The target is Beta-1,4-galactosyltransferase from Halobacteria, and the starting binder is a 67-residue minibinder.

Target sequence: MIFGTVGTHDQSFNRLLAGLDELADDYDEIVAQVGHSTYRPEHIQWFDFVSESKINEYYQNASVVVGHAGAGTILTALSYRKPLVLMPRRKQYDEHLDNHQLELTEALRDRDDVFVVANVDDLKGAIDKALAHTPTTSESAGELATYLSANIDQMVD
Starting binder: SREEIFRLAEKEKNTRLRRRLIEVLKEIPDEKIAEEFVEEVFEEREERRRIDRALGGEDGEGFSFNQ

In silico complex, binder last:
Amino acid sequence: MIFGTVGTHDQSFNRLLAGLDELADDYDEIVAQVGHSTYRPEHIQWFDFVSESKINEYYQNASVVVGHAGAGTILTALSYRKPLVLMPRRKQYDEHLDNHQLELTEALRDRDDVFVVANVDDLKGAIDKALAHTPTTSESAGELATYLSANIDQMVD
Amino acid sequence: SREEIFRLAEKEKNTRLRRRLIEVLKEIPDEKIAEEFVEEVFEEREERRRIDRALGGEDGEGFSFNQ
Repeated sequence: MIFGTVGTHDQSFNRLLAGLDELADDYDEIVAQVGHSTYRPEHIQWFDFVSESKINEYYQNASVVVGHAGAGTILTALSYRKPLVLMPRRKQYDEHLDNHQLELTEALRDRDDVFVVANVDDLKGAIDKALAHTPTTSESAGELATYLSANIDQMVD
Repeated sequence: SREEIFRLAEKEKNTRLRRRLIEVLKEIPDEKIAEEFVEEVFEEREERRRIDRALGGEDGEGFSFNQ
């Protein structure tokens, strides 16, 4: 499942939602949180608002998270170790009061689990890279698995 | 200052979210960006509480307006 989200900002982020909607036939399942955005997807599943526990289920079930570059979206996706495609909201499109989401994406661009796009035309390519990505968490998971394997043998302590 | 930013992050009462926030902040060296990140998280936490109240508190049965 691909989980798309524009967060809960009052401004619409219709560029991202329309971009995801056009990709409905390219992937098995796309689900989008549209929040306050005015665009209503025609081809993908969507919802505006659900409980926090339900949002966390979408993040946990995602193979890739595709979102605006909001702090909550970034924090949650990284905490579940999900590959993250970020399209920052832009002031010029009335998507945000300023361009601070660009600054957030620049701070995190060097991560191998974060894929930043500026334009909807690049969205599919970034999703495909994220889906094919061998997560850094596989290296971190390998270290964790090694640690857990060693400690499981000693858990009868 | 970075000390003030981390002090603000430690005001988060949810232990798991606080730890997560601190871990991400260590990856953001620019003080202005890190401060904005923390402030945005707290604003979104307040908005999340407002949304959950508007939904009436029914987990899993939520009022998704639609499909």

Every structure and every binding effect described here is computed by a model, not measured.

Classify the predicted effect of mutating the binder's Ile51 to Val and Asp52 to Leu: enhancing, neutral, or detrimental? Detrimental, by a wide margin, so the incumbent stays. Ile51 packs against the target's Thr8 and Phe49, while Asp52 hydrogen-bonds to the backbone of the target's Glu52 despite the like charge nearby. The mutant gets no trustworthy pose, so its new contacts can't be read. Leu's inability to hydrogen-bond through its side chain probably contributes.

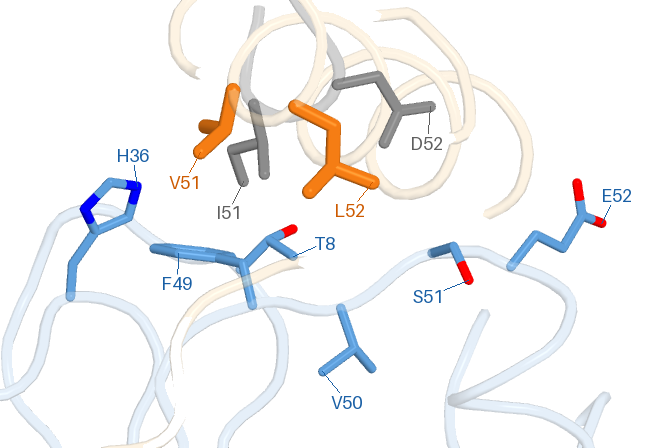
Close-up of Ile51 to Val and Asp52 to Leu, old side chains gray, new ones orange and target residues blue, including Thr8, Phe49 and Glu52. These views use one predicted model apiece and draw its polar contacts as dashes; some don't hold up in repeat predictions, and the text doesn't count them.

Which direction does predicted binding move with Glu40 to Tyr and Glu47 to Gln? Downward, and the incumbent is kept. Glu40 hydrogen-bonds to the target's His100 and to the backbone of its Ala71, which it also packs against. Tyr40 only packs on His100. Residue 47 grazes the target's Thr8 before and after. The ring's packing probably doesn't repay the lost hydrogen bonds.

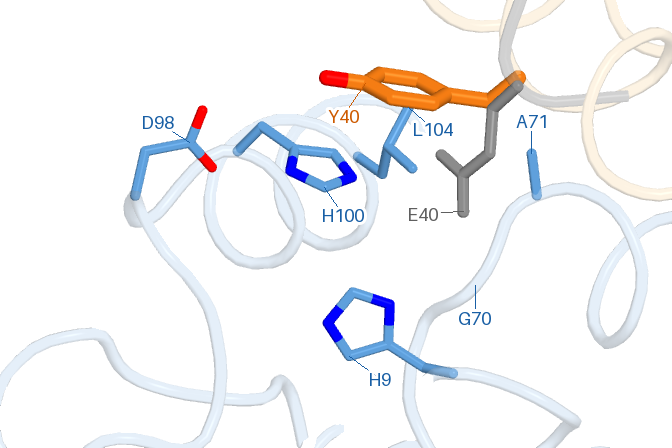
Close-up of Glu40 to Tyr, with target residues including Ala71, His100 and Leu104.

Claim: the mutant with Glu40 to Phe and Arg48 to Leu is predicted to bind better than the incumbent. Agree or disagree? Disagree; it is predicted to bind worse, and is dropped. Glu40 loses the contacts just described, and Arg48 loses its hydrogen bond to the backbone of the target's Val50 and its packing on the target's Glu52. The pose shifts, and neither new residue holds a steady contact. Both new side chains are nonpolar, which likely suits these polar contacts poorly.

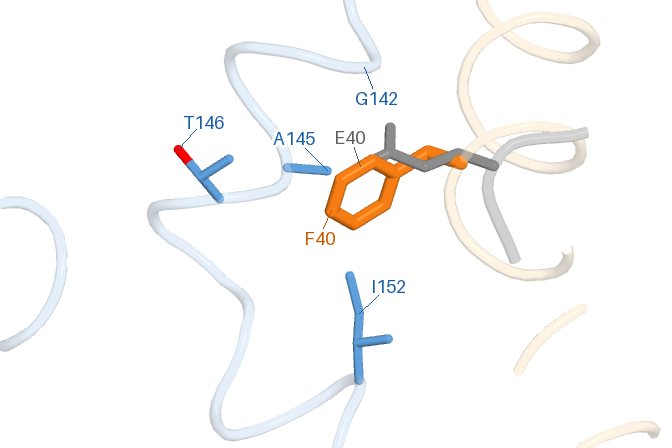
Close-up of Glu40 to Phe, the old binder laid onto the new pose, with target residues Gly142, Ala145, Thr146 and Ile152.

Consider Leu21 to Lys, Glu40 to Trp, Glu47 to Thr and Asp59 to Arg. Do they raise, lower, or preserve predicted binding? They lower it greatly, and the incumbent stands. Trp40 packs on the target's Ala71, His96 and His100 but makes neither of Glu40's hydrogen bonds. Lys21 gains a hydrogen bond from its backbone to the target's Ser79; residues 47 and 59 offer little before or after. The pose shifts, and binder Leu17 and Arg20 leave the target's Leu75. As with Tyr40, added aromatic packing seems a poor exchange for hydrogen bonds.

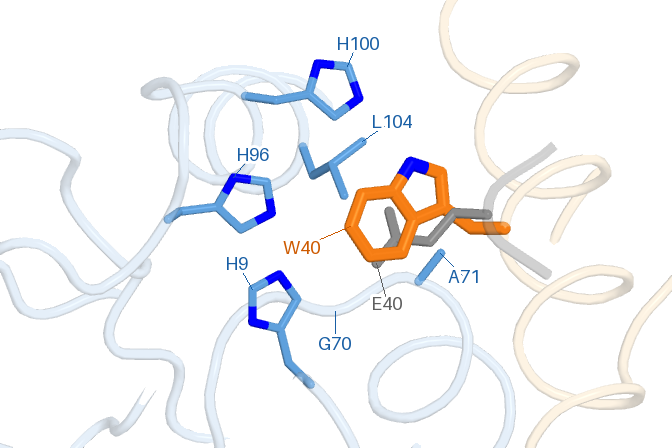
Close-up of Glu40 to Trp, with target residues including Ala71, His96 and His100.

Tag the mutant with Arg48 to Val and Asp52 to Met as predicted better, worse, or tie. Worse; the incumbent remains. Val48 barely reaches the target's Thr8, giving up Arg48's contacts with Val50 and Glu52. Met52 packs on the target's Phe49, Val50 and Ser51 but loses Asp52's hydrogen bond to the Glu52 backbone. Binder Leu55 also comes off Val50. Greasy contact apparently doesn't make up for two lost polar ones.

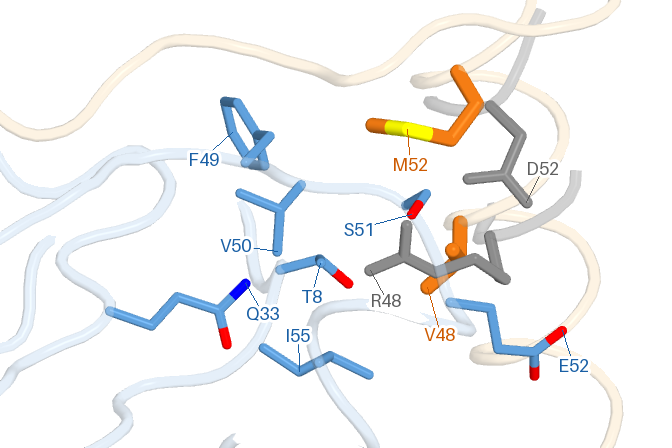
Close-up of Arg48 to Val and Asp52 to Met, with target residues including Thr8, Val50 and Glu52.

Classify the predicted effect of Phe37 to Leu and Phe65 to Tyr: enhancing, neutral, or detrimental? Detrimental, so neither mutation is kept. Phe37 packs on the target's Ala71, Ile74 and Leu104; Leu37 keeps Ala71 and Leu104 but loses Ile74. Tyr65 gains packing on the target's Phe47, and binder Phe63 gains a backbone hydrogen bond to Asp48, while Arg20 leaves Leu75. The smaller Leu probably fills the hydrophobic site less well.

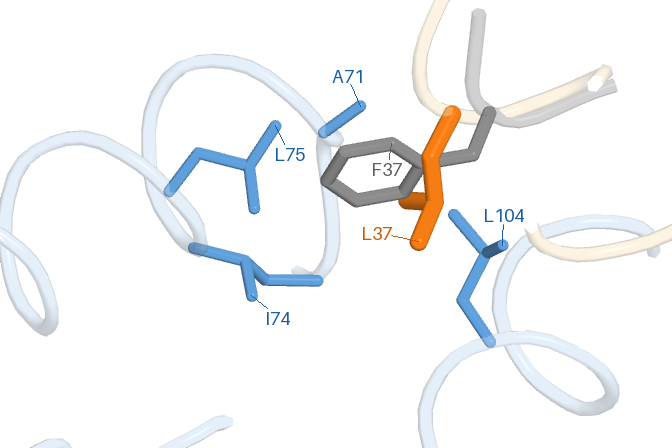
Close-up of Phe37 to Leu, with target residues Ala71, Ile74, Leu75 and Leu104.

Which direction does predicted binding move with Ile33 to Arg and Ile51 to Met? Downward; the incumbent holds. Ile33 packs on the target's Glu103, and Arg33 does too, adding a salt bridge. Met51 keeps Ile51's packing on Thr8 and Phe49. These contacts do not explain the loss.

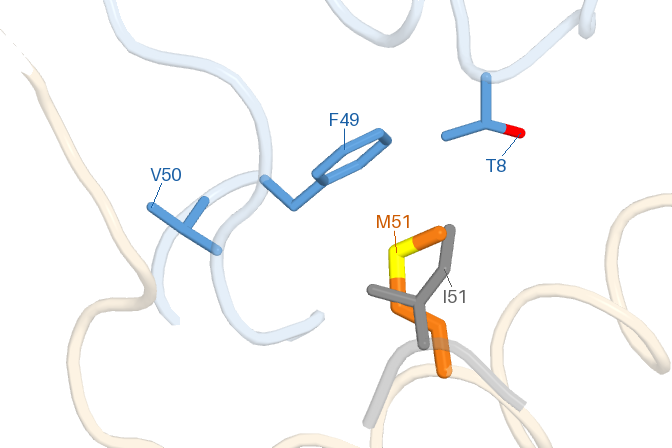
Close-up of Ile51 to Met, with target residues Thr8, Phe49 and Val50.

Claim: Glu27 to Asp, Glu40 to Ala, Glu44 to Leu and Gln67 to Gly together give a better predicted binder. Agree or disagree? Disagree; it is far worse, and the incumbent carries on. Glu27 has a salt bridge with the target's Arg111, Glu40 its two hydrogen bonds, and Glu44 one to the backbone of the target's Gly72; Gln67 only skims Gln45 and Trp46. The mutant's pose is too uncertain to read. Neither Ala nor Leu can hydrogen-bond through its side chain, a likely part of the cost.

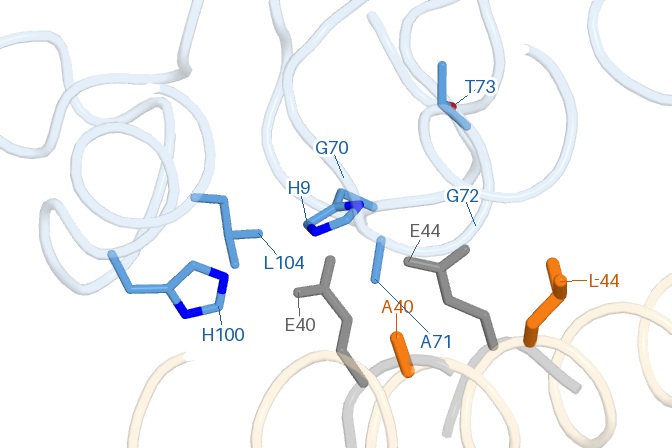
Close-up of Glu40 to Ala and Glu44 to Leu, the variant laid onto the earlier design's pose, with target residues including Ala71, Gly72 and His100.

Consider Arg20 to Asn, Arg48 to Glu, Leu55 to Tyr and Phe65 to Tyr. Do they raise, lower, or preserve predicted binding? They roughly preserve it, and the incumbent is retained. Asn20 keeps Arg20's packing on the target's Ser79 but not Leu75. Glu48 sits near the like-charged Glu52 of the target. Tyr55 adds Phe49 to Leu55's packing on Val50, and Tyr65 packs on Gln45. The pose shifts, and the gains may offset the losses.

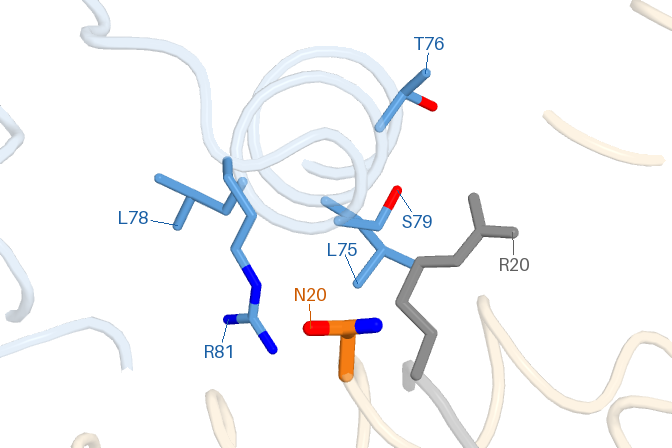
Close-up of Arg20 to Asn, with target residues including Leu75, Ser79 and Arg81.

Tag the mutant with Phe37 to His, Glu40 to Gly, Arg45 to Tyr and Arg48 to Ala as predicted better, worse, or tie. Much worse; nothing is carried forward. At stake are Phe37's hydrophobic packing, Glu40's hydrogen bonds, Arg45's salt bridge with the target's Glu52, and Arg48's contacts with Val50 and Glu52. No dependable pose shows what replaces them. Losing so many side-chain functions at once is a plausible cause, but the shares can't be separated.

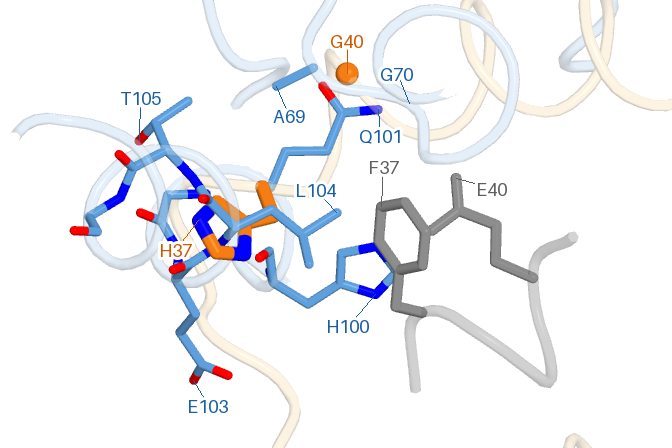
Close-up of Phe37 to His and Glu40 to Gly, the variant laid onto the earlier design's pose, with target residues including Gly70, His100 and Leu104.

Classify the predicted effect of Ile22 to Lys and Arg48 to Gln: enhancing, neutral, or detrimental? Enhancing, so this mutant becomes the incumbent. Gln48 keeps both the hydrogen bond to the Val50 backbone and the packing on Glu52. Residue 22 has no steady target contact either way. Elsewhere, binder Leu55 and Asp59 gain contacts with the target's Ser51, and Phe63 gains a backbone hydrogen bond to Asp48. Gln, being polar, can preserve Arg48's role, though Lys22's share is unknown.

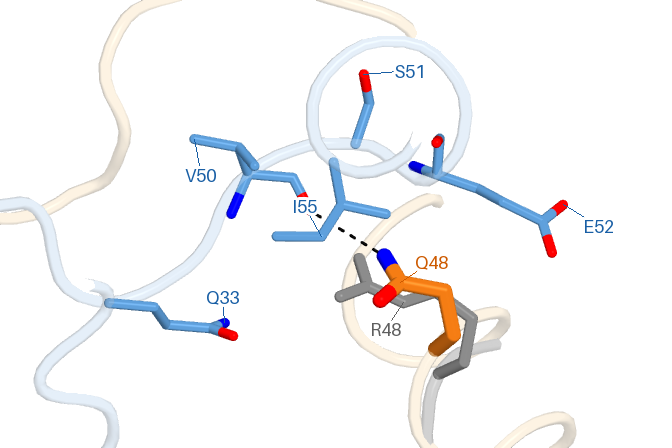
Close-up of Arg48 to Gln, with target residues including Val50, Ser51 and Glu52.

Which direction does predicted binding move with Phe37 to Leu, Phe63 to Glu, Ser64 to Phe and Asn66 to Met? Sharply downward; the new incumbent stays. Leu37 again loses Ile74. Glu63 gains a salt bridge with the target's Arg40 but sits near like-charged Asp48. Phe64 packs on Phe47 and Val50, giving up Ser64's backbone hydrogen bonds with Asp48. Asn66 hydrogen-bonds to the backbone of the target's Ile44 and Trp46; Met66 merely packs on Gln45. Met's nonpolar side chain is probably a poor stand-in for Asn.

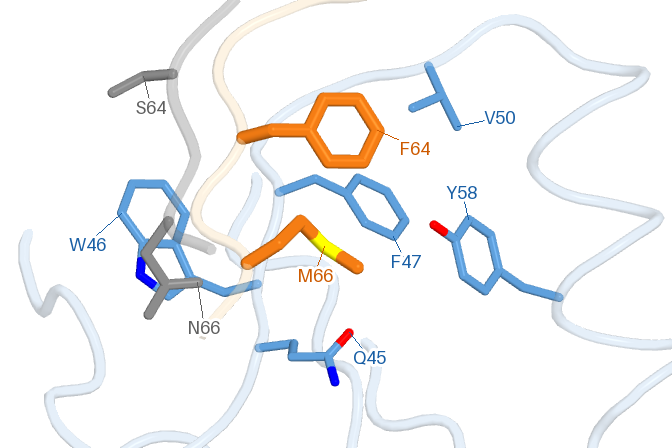
Close-up of Ser64 to Phe and Asn66 to Met, the old binder laid onto the new pose, with target residues including Gln45, Trp46 and Phe47.

Claim: Glu36 to Arg, Ile51 to Val, Phe63 to His and Gln67 to His give a better predicted binder than the incumbent. Agree or disagree? Disagree; it's about equal, and the incumbent is unchanged. Arg36 trades Glu36's hydrogen bond to the target's His100 for a salt bridge with Asp98, still packing on His100. Val51 keeps Phe49 but loses Thr8. His63 gains contacts with Trp46 and Asp48, while binder Ser64 loses its own there. Residue 67 matters little in either form. The exchanges seem to balance.

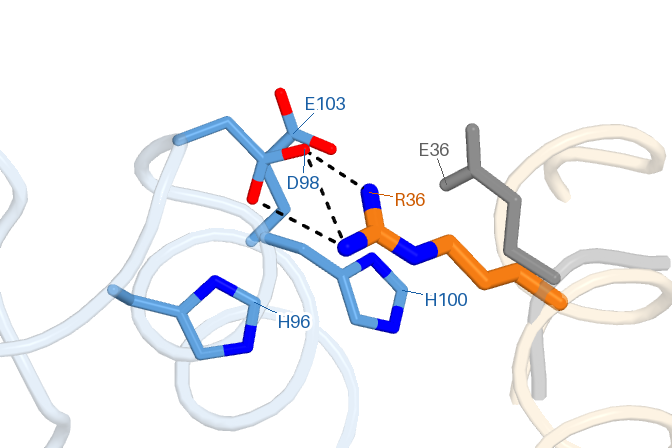
Close-up of Glu36 to Arg, with target residues His96, Asp98, His100 and Glu103.

Consider Leu21 to Ile, Glu44 to Leu, Leu55 to Val and Glu61 to Gly. Do they raise, lower, or preserve predicted binding? They lower it greatly, and the incumbent survives. Ile21 still packs on the target's Leu75. Leu44 loses the hydrogen bond to the Gly72 backbone, Val55 loses the packing on Val50 and Ser51, and Gly61 drops a marginal contact. The pose shifts, and binder Arg16 loses its hydrogen bonds to Ser79 and Tyr80. Leu44's missing polar group is a likely contributor.

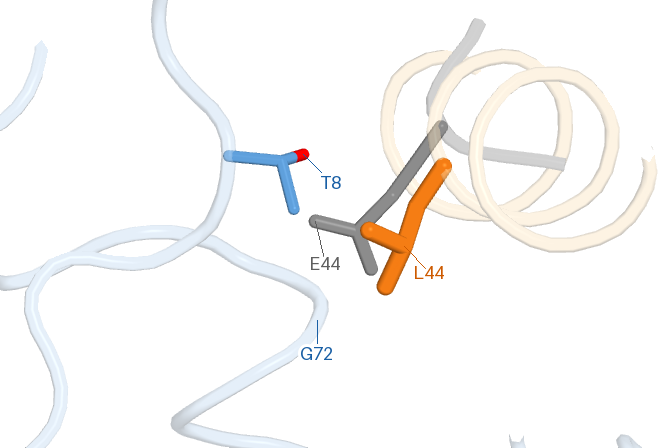
Close-up of Glu44 to Leu, the old binder laid onto the new pose, with target residues Thr8 and Gly72.

Tag the mutant with Arg16 to Leu, Leu17 to Asn, Glu44 to Leu and Glu61 to Gln as predicted better, worse, or tie. Far worse; the incumbent stays put. Leu16 barely touches Ser79, losing Arg16's hydrogen bonds to the target's Ser79 and Tyr80. Asn17 hydrogen-bonds to Ser79 but leaves the hydrophobic Leu75. Leu44 again lacks the Gly72 bond, and Gln61 loses only a faint contact. Polar and nonpolar side chains appear mismatched to their partners here.

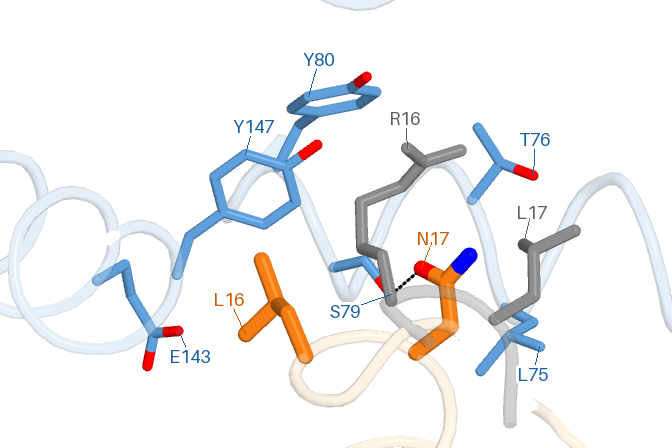
Close-up of Arg16 to Leu and Leu17 to Asn, with target residues including Leu75, Ser79 and Tyr80.

Classify the predicted effect of Arg16 to Gln, Glu40 to Ala, Glu44 to Arg and Asn66 to Gly: enhancing, neutral, or detrimental? Strongly detrimental, so the incumbent is kept. All four original residues hydrogen-bond to the target: Arg16 to Ser79 and Tyr80, Glu40 to Ala71 and His100, Glu44 to Gly72, and Asn66 to Ile44 and Trp46. The mutant has no reliable pose. Ala and Gly, at least, offer no side-chain hydrogen bond, which probably hurts.

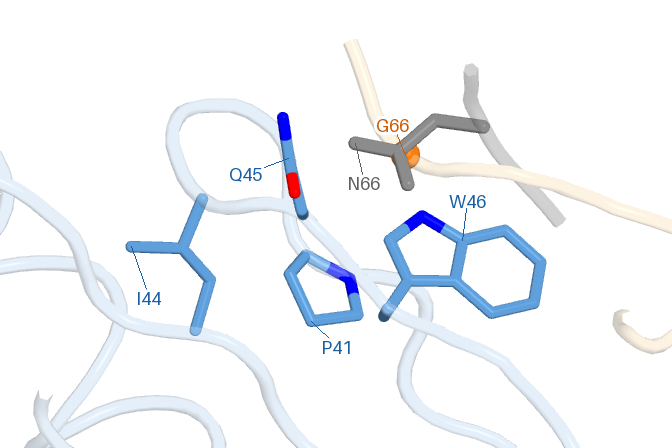
Close-up of Asn66 to Gly, with target residues Pro41, Ile44, Gln45 and Trp46.

Which direction does predicted binding move with Arg20 to Glu, Glu27 to Trp, Phe63 to Tyr and Phe65 to Leu? Upward, and this mutant is the new incumbent. Arg20 lies near the target's like-charged Arg81 and Arg111; Glu20 forms a salt bridge with Arg81 and keeps the packing on Leu75, Leu78 and Ser79. Trp27 gives up the Arg111 salt bridge but packs on Leu108, Asp110 and Arg111. Tyr63 pairs by backbone with Phe49, while Leu65 loses packing on Phe47. Better charge matching at residue 20 likely helps, though no mutation is tested alone.

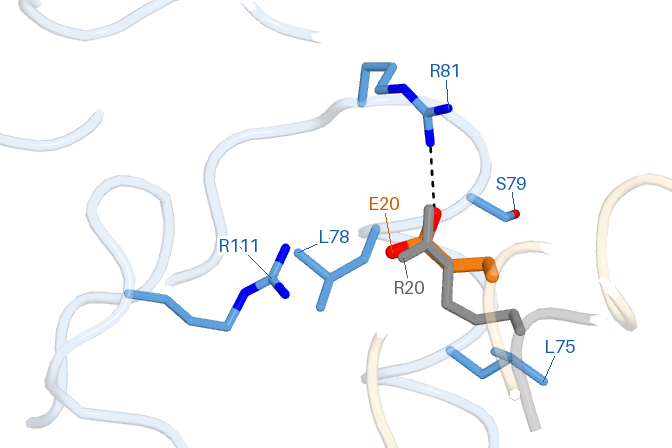
Close-up of Arg20 to Glu, with target residues Leu75, Leu78, Ser79, Arg81 and Arg111.

Claim: Arg16 to Ala, Glu20 to Ser, Leu55 to Tyr and Asn66 to Asp improve predicted binding over the incumbent. Agree or disagree? Disagree; it is far worse, and the incumbent remains. Ser20 keeps only Ser79, losing the Arg81 salt bridge. Ala16, Tyr55 and Asp66 hold no steady contact, and the pose shifts. Small, uncharged Ala16 and Ser20 probably cannot replace the charged side chains.

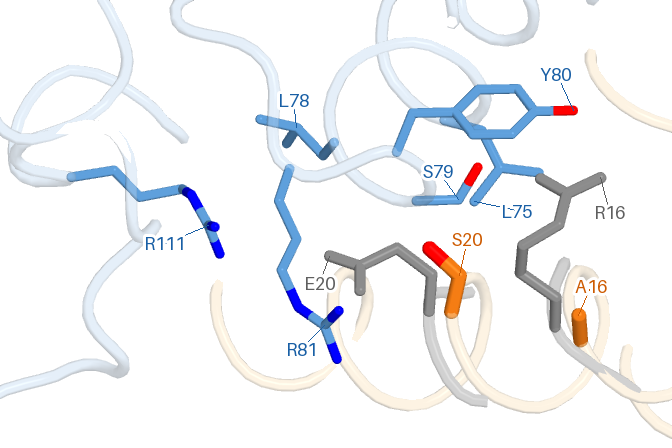
Close-up of Arg16 to Ala and Glu20 to Ser, with target residues including Ser79, Tyr80 and Arg81.

The overall best is therefore the incumbent carrying Arg20 to Glu, Ile22 to Lys, Glu27 to Trp, Arg48 to Gln, Phe63 to Tyr and Phe65 to Leu. It is predicted to bind far better than the starting design.

Final binder: SREEIFRLAEKEKNTRLRRELKEVLKWIPDEKIAEEFVEEVFEEREEQRRIDRALGGEDGEGYSLNQ

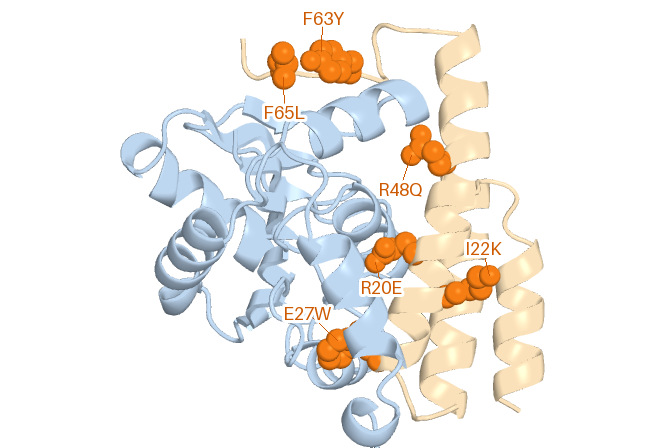
The whole final complex, target pale blue and binder pale orange, with the side chains that differ from the start as orange spheres.

What does this target want from a binder? The predictions favor a polar helix face against exposed backbone: Glu40 for Ala71 and His100, Glu44 for Gly72, Asp52 for the target's Glu52. Every replacement tried at these positions sits in a losing mutant, though always in company. Residue 48 wants a polar side chain that reaches Val50: Gln serves well, Glu appears in a tie, and nonpolar choices appear only in losses. Phe37 should stay large and aromatic against Ala71, Ile74 and Leu104, and Leu17 nonpolar against Leu75.

Near Arg81, an acidic residue 20 is favored, and at 27 a broad aromatic is a promising choice beside Leu108 and Arg111. Arg16 and Asn66 look worth keeping for their polar contacts, since all their replacements fall in much weaker mutants. Residues 36, 51 and 55 are less settled: Arg36, Val51 and Tyr55 each appear in a tie, but Val51 and Tyr55 also appear in heavy losses. Above all, the predictions advise against trading a hydrogen bond for greasy or aromatic bulk, or placing like charges together without compensation.